# Editing a minibinder against a clostridial thioredoxin-like protein

The target is a thioredoxin-like fold domain-containing protein from Clostridia.

Target sequence: MNIKVLGSGCMKCNKLEELVKEVVGEMGVDAKIEKITDIKEIAKTGILMTPGLVIDNEVKASGKLPSKAEVTQMITSVLAK

Starting binder sequence: GPPPSSPEQRAVIRLYIRLAERMLRRARSVRAAREVVAQLAENVAEADPNYLETARRIARRLRGEDPRRVFREEKEVLLQ

All structures and binding outcomes here are computer predictions rather than measurements.

## Mutant 1: Ala47→Trp

Ala47, on the binder's second helix, only grazes the target's Ile39. Is Ala47→Trp an upgrade?

Prediction: No, it is a downgrade in modelled binding. The mutant cannot be placed on the target with confidence, so there are no new contacts to read. Tryptophan may simply be too large for this spot. The starting design remains the parent sequence, the one on which the next edit is made.

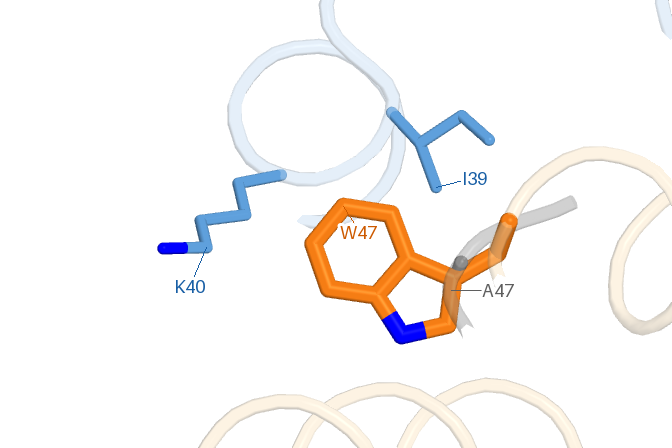
Ala47→Trp near target Ile39 and Lys40, with the old side chain in gray, the new one in orange and target residues in blue. Here and below, any dashes link polar atoms that lie close in one sampled model; the text goes by what most predictions agree on, which may be fewer bonds.

## Mutant 2: Glu46→Leu

Glu46, also on the binder's second helix, forms a hydrogen bond with Ser8 in a target loop. True or false: compared with the parent sequence, Glu46→Leu changes binding very little?

Prediction: False; predicted binding improves. Leucine gives up the hydrogen bond and rests against the target's Ile39. Covering this hydrophobic side chain is probably worth more than a polar contact that must compete with water. Leu46 joins the parent sequence.

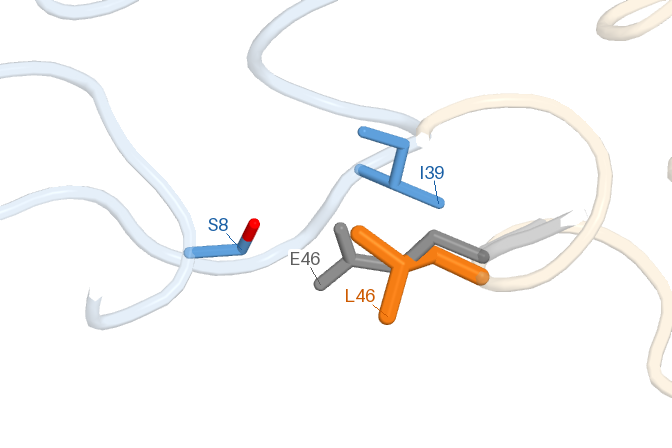
Glu46→Leu with target Ser8 and Ile39.

## Mutant 3: Gln39→His

Gln39, on the binder's second helix, lies against the target loop residues Leu48 and Met49. If your budget covers only mutants that improve binding, does Gln39→His qualify?

Prediction: It doesn't; computed binding falls sharply. No reliable bound arrangement emerges, so contacts cannot explain the loss. Perhaps a rigid ring follows the loop less well than flexible glutamine. Gln39 stays.

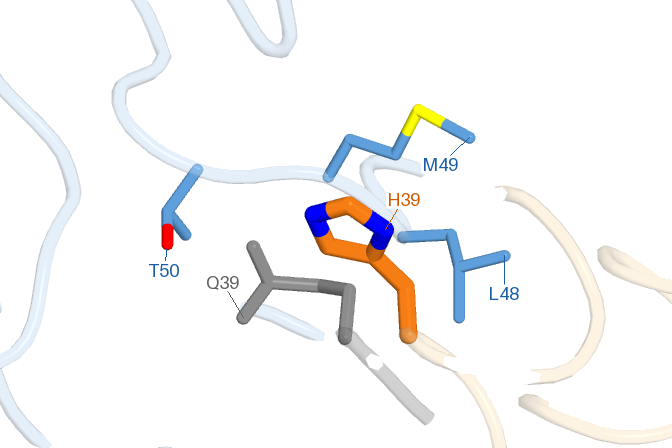
Gln39→His with target Leu48, Met49 and Thr50.

## Mutant 4: Glu8→Tyr

On the binder's first helix, Glu8 lies alongside the target's Lys40 and forms a salt bridge with it. How does Glu8→Tyr alter the way the binder recognises the target?

Prediction: Recognition is expected to worsen greatly. Tyrosine still touches Lys40, but the salt bridge is gone. This suggests that the position's value lies in its negative charge, which a neutral ring cannot supply. The edit is dropped.

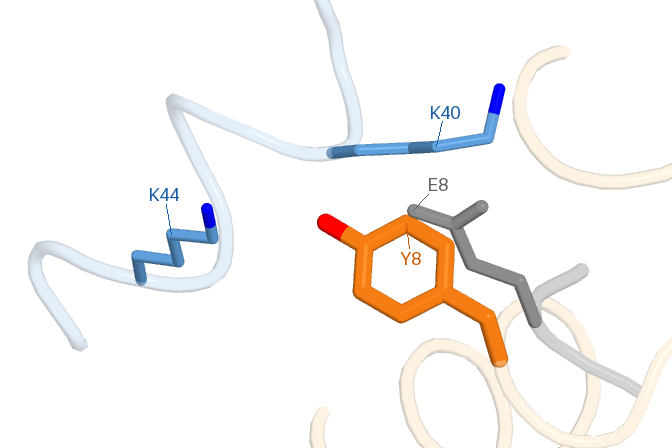
Glu8→Tyr with target Lys40 and Lys44.

## Mutant 5: Tyr16→Trp

Tyr16, on the binder's first helix, sits against target Ile39, Ala43 and Leu48 and hydrogen-bonds to the backbone of Ile39 and Ala43. Is Tyr16→Trp an upgrade?

Prediction: No, it is a large downgrade in predicted binding. Tryptophan touches the same residues without the hydrogen bonds. That loss need not be the cause in itself, since the larger double ring may also crowd the space between the proteins. The parent sequence is unchanged.

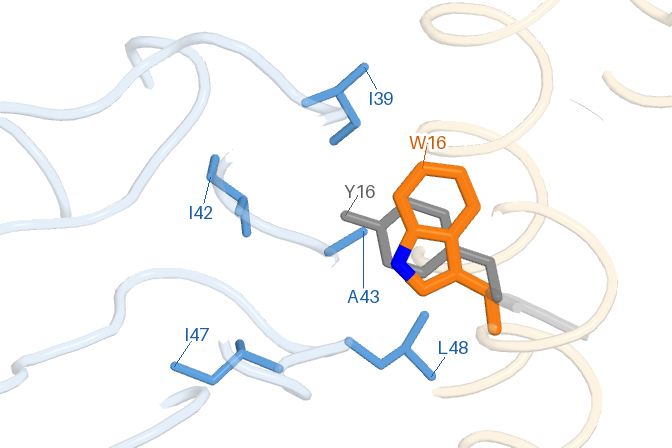
Tyr16→Trp among target Ile39, Ile42, Ala43, Ile47 and Leu48.

## Mutant 6: Met23→Glu

Farther along the binder's first helix, Met23 contacts the target's Leu48 and Met49. True or false: Met23→Glu makes little difference to binding?

Prediction: False; modelled binding improves. Glutamate keeps both contacts, presumably through its carbon stem. Elsewhere, binder Arg22 gains a hydrogen bond to the backbone of target Gly46, binder Val36 meets target Met49, and binder Gln39 hydrogen-bonds to target Thr50. Binder Asn43 loses its bond to the backbone of target Leu48.

The benefit may come from the binder settling differently along this loop, as the new charge has no evident partner on the target. Glu23 is carried forward with Leu46.

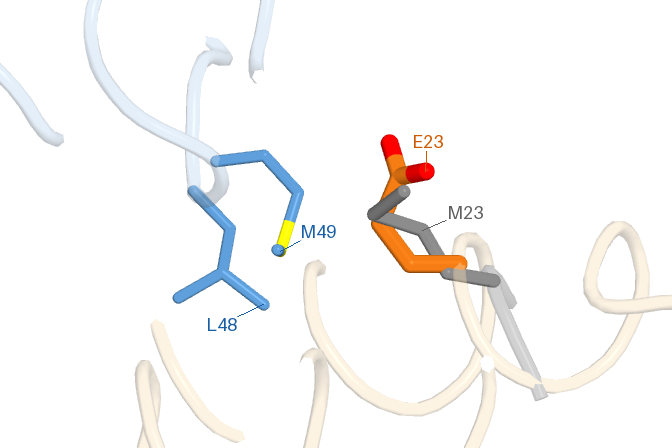
Met23→Glu with target Leu48 and Met49.

## Mutant 7: Ala47→Trp

In the updated parent sequence, binder Ala47 still makes only glancing contact with target Ile39. With funds only for better binders, does Ala47→Trp qualify in this setting?

Prediction: It doesn't; predicted binding drops steeply. Tryptophan reaches target Ile39 and Lys40, and binder Leu19 gains contact with target Ala43 and Leu48. However, binder Glu8 no longer lies against Lys40, and binder Tyr16 loses both its bond to the Ala43 backbone and its contact with Leu48. The bulky ring seems to win its place by displacing useful neighbours. Ala47 is kept.

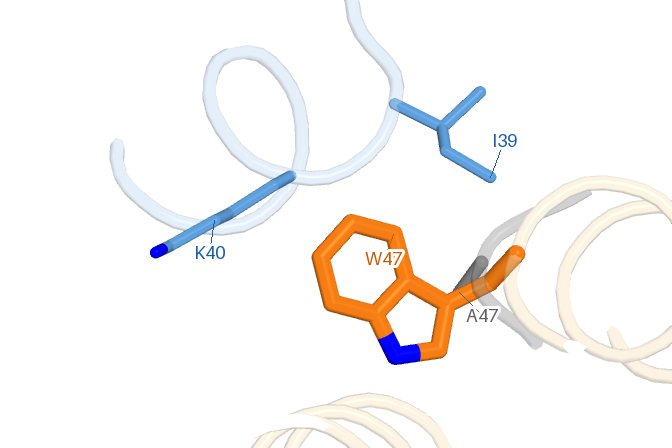
Ala47→Trp with target Ile39 and Lys40.

## Mutant 8: Glu8→Asp

Binder Glu8 both touches target Lys40 and pairs with its charge. How does Glu8→Asp alter recognition of the target?

Prediction: Computed recognition is essentially unchanged. The shorter aspartate loses the side-by-side packing but holds the salt bridge. Tyrosine did the reverse and fared much worse, so charge appears to be what matters here. With no gain on offer, the parent sequence keeps Glu8.

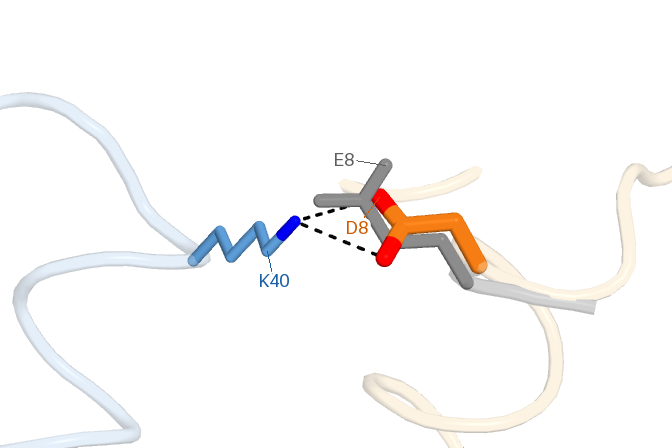
Glu8→Asp with target Lys40.

## Mutant 9: Gln39→His

Binder Gln39 now hydrogen-bonds to target Thr50 as well as touching Leu48 and Met49. Is Gln39→His an upgrade on this parent sequence?

Prediction: No, it is a predicted downgrade. Histidine keeps the packing but misses Thr50. Binder Asn43 regains its bond to the backbone of target Leu48, while binder Glu8 and Glu23 lose their packing against target Lys40 and Met49, respectively. The ring probably cannot match glutamine's reach and shape, and the edit is discarded.

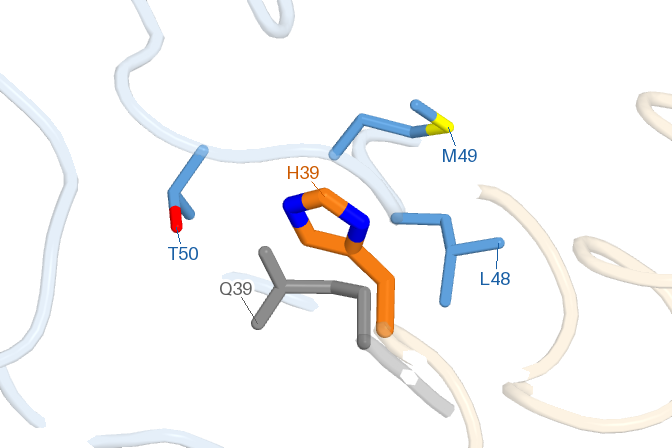
Gln39→His beside target Leu48, Met49 and Thr50.

## Mutant 10: Gln39→Trp

The same binder glutamine spans target Leu48, Met49 and Thr50. True or false: Gln39→Trp leaves binding much as it is in the parent sequence?

Prediction: False; modelled binding deteriorates severely. The mutant has no trustworthy position on the target, leaving no contacts to interpret. Taken with histidine, the result suggests that this site accommodates a slender amide better than an aromatic ring. Gln39 remains.

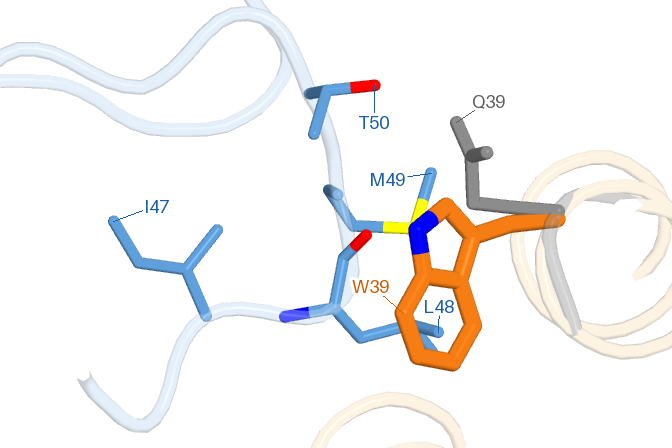
Gln39→Trp laid onto the parent sequence's pose, with target Ile47, Leu48, Met49 and Thr50.

## Mutant 11: Asn43→Leu

Asn43, on the binder's second helix, leans on target Ile39. If only improvements are worth ordering, does Asn43→Leu qualify?

Prediction: It doesn't; expected binding goes far down. Leucine contacts target Leu48 instead of Ile39, and binder Leu19 also picks up Leu48. Meanwhile, binder Glu8 loses both its packing and its salt bridge with target Lys40, and binder Tyr16 loses its bond to the backbone of target Ala43.

A plausible reading is that the added hydrophobic group tips the binder toward the target's loop and away from its helix. Asn43 stays.

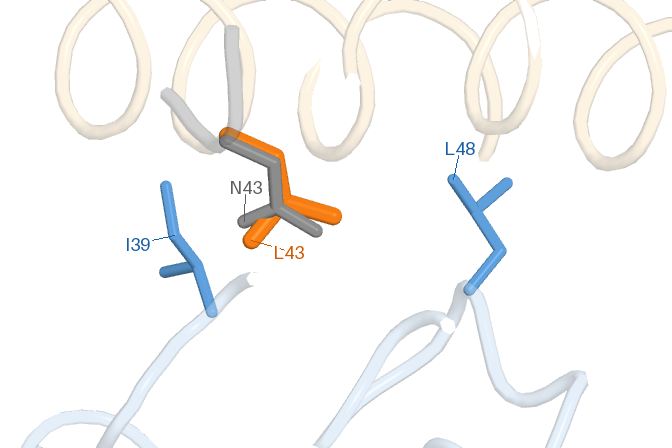
Asn43→Leu with target Ile39 and Leu48.

## Mutant 12: Tyr16→Leu

Binder Tyr16 touches target Ile39, Ala43 and Leu48, with hydrogen bonds to the backbone of Ile39 and Ala43. How does Tyr16→Leu change the way the binder recognises the target?

Prediction: Recognition is predicted to improve. Leucine itself touches only Ile39, but other positions gain. Binder Leu19 meets target Ala43, binder Gln39 adds a hydrogen bond to the backbone of target Thr50, and binder Asn43 recovers its bond to the backbone of target Leu48.

A smaller side chain may let both binder helices seat more snugly, which would also fit tryptophan's poor showing here. Leu16 joins Glu23 and Leu46 in the parent sequence.

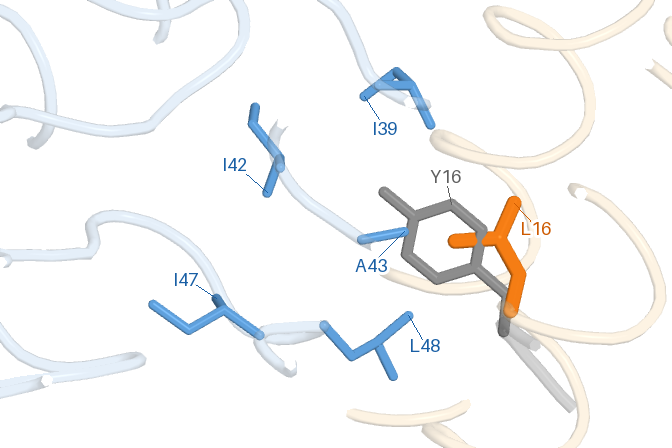
Tyr16→Leu among target Ile39, Ile42, Ala43, Ile47 and Leu48.

## Mutant 13: Glu35→Lys

Glu35, on the binder's second helix, just brushes target Met49. Is the charge reversal Glu35→Lys an upgrade?

Prediction: No, it is more of a sidegrade, with computed binding about the same. Lysine makes equally faint contact with Met49. The position probably lies too far toward the rim for its charge to matter, and Glu35 is retained.

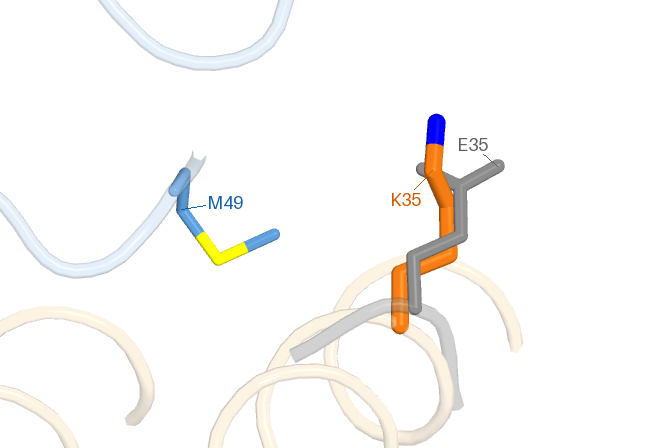
Glu35→Lys with target Met49.

## Mutant 14: Pro2→Leu

Pro2 lies in the loop at the binder's N-terminus and has no lasting contact with the target. True or false: Pro2→Leu changes binding very little?

Prediction: True; predicted binding holds about level. Leucine finds no stable partner either, so its hydrophobic surface presumably has nothing on the target to cover. The edit is not carried forward.

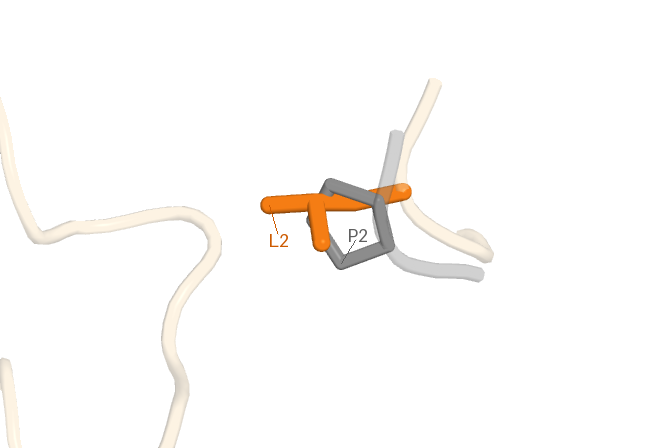
Pro2→Leu, with no target residue near enough to be drawn.

## Mutant 15: Leu19→Met

Leu19, on the binder's first helix, rests on Ala43 and Gly46, where the target's helix gives way to a loop. On a budget reserved for improved binding, does Leu19→Met qualify?

Prediction: It doesn't; modelled binding goes down. Methionine keeps both contacts and extends to target Ile47, but binder Leu16 loses touch with target Ile39. The longer chain may nudge the helix out of place, and its flexibility may make it costlier to hold still. Leu19 is kept.

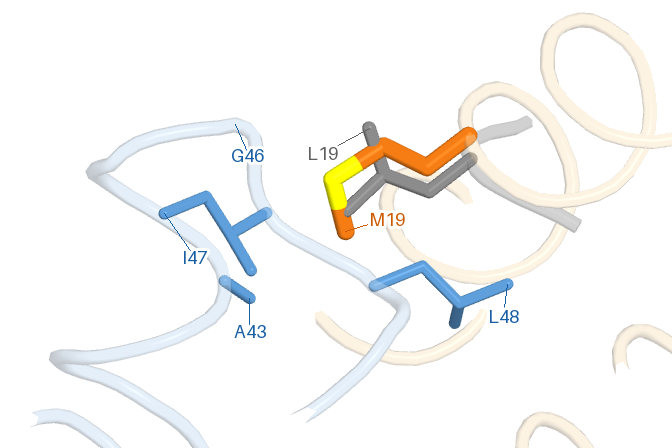
Leu19→Met with target Ala43, Gly46, Ile47 and Leu48.

## Mutant 16: Gln39→His

In the current parent sequence, binder Gln39 lies against target Leu48 and Met49 and hydrogen-bonds to both the side chain and the backbone of Thr50. How does Gln39→His alter recognition here?

Prediction: Predicted recognition worsens. Histidine retains Met49 and the bond to the Thr50 backbone, but loses Leu48 and the bond to the Thr50 side chain. Glutamine's amide can donate and accept hydrogen bonds from the end of a flexible stem, a geometry the ring apparently reproduces only in part. The parent sequence stands.

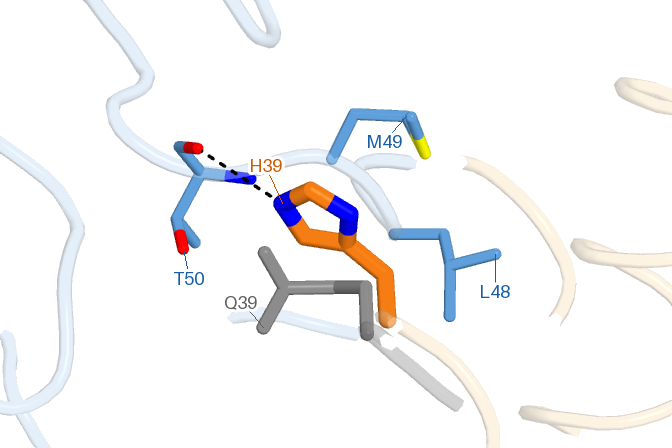
Gln39→His alongside target Leu48, Met49 and Thr50.

## Mutant 17: Glu35→Met

Binder Glu35 is still barely within reach of target Met49. Is Glu35→Met an upgrade?

Prediction: No, it is a sidegrade, with little change in expected binding. Even a hydrophobic side chain only skims Met49. As with lysine, the likely explanation is that this position sits outside the working part of the interface. Glu35 stays.

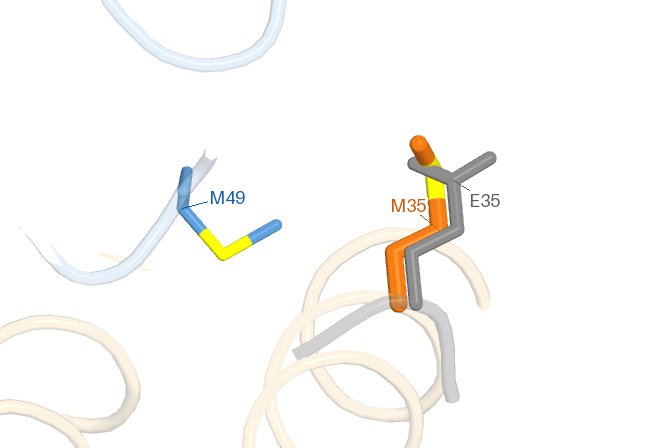
Glu35→Met with target Met49.

## The final design: Tyr16→Leu, Met23→Glu and Glu46→Leu

The best design overall is mutant 12, which carries these three edits. It is predicted to bind far better than the starting design, and its interface is modelled with confidence.

Final binder sequence: GPPPSSPEQRAVIRLLIRLAERELRRARSVRAAREVVAQLAENVALADPNYLETARRIARRLRGEDPRRVFREEKEVLLQ

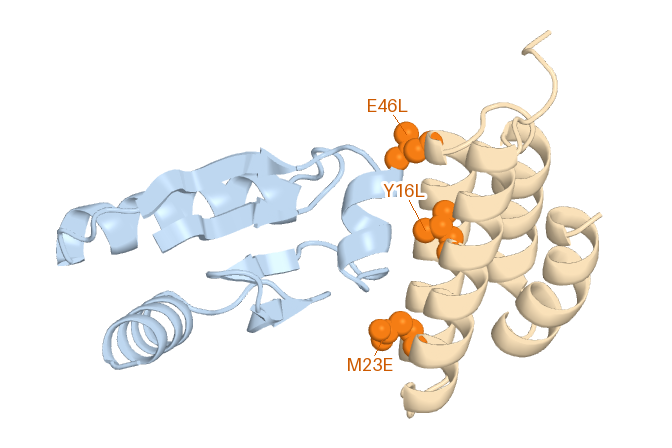
The whole final complex, with the target in pale blue, the binder in pale orange and the side chains that differ from the start as orange spheres.

## What this target wants from a binder

The predictions favor a binder that covers both the target helix bearing Ile39, Lys40 and Ala43 and the adjoining loop from Gly46 to Thr50. Against the helix, they favor moderately sized aliphatic side chains. Binder Leu16 and Leu46 cover target Ile39, binder Leu15 and Leu19 cover target Ala43, and binder Val12 meets target Lys40. An acid is preferred at binder position 8, next to that lysine. Glutamate and aspartate do about equally well, although the final model shows Glu8 only packing there.

Along the loop, the predictions favor well-placed polar side chains. Binder Gln39 hydrogen-bonds to target Thr50, while binder Asn43 and Arg22 bond to the target backbone at Leu48 and Gly46, respectively. Glutamate is preferred to methionine at binder position 23, against target Leu48 and Met49. Binder Val36 also touches Met49, and binder Glu42 hydrogen-bonds to Ser8 in a separate target loop. The roles of binder positions 12, 15, 22, 36 and 42 rest on modelled contacts alone, since no edit tests them.

In the binder, the predictions argue against tryptophan at 16 or 47, histidine or tryptophan at 39, tyrosine at 8, leucine at 43 and methionine at 19. The edits tried at 2 and 35 make little difference. Overall, they favor side chains that let the whole binding face settle, even when a larger residue would touch more of the target itself.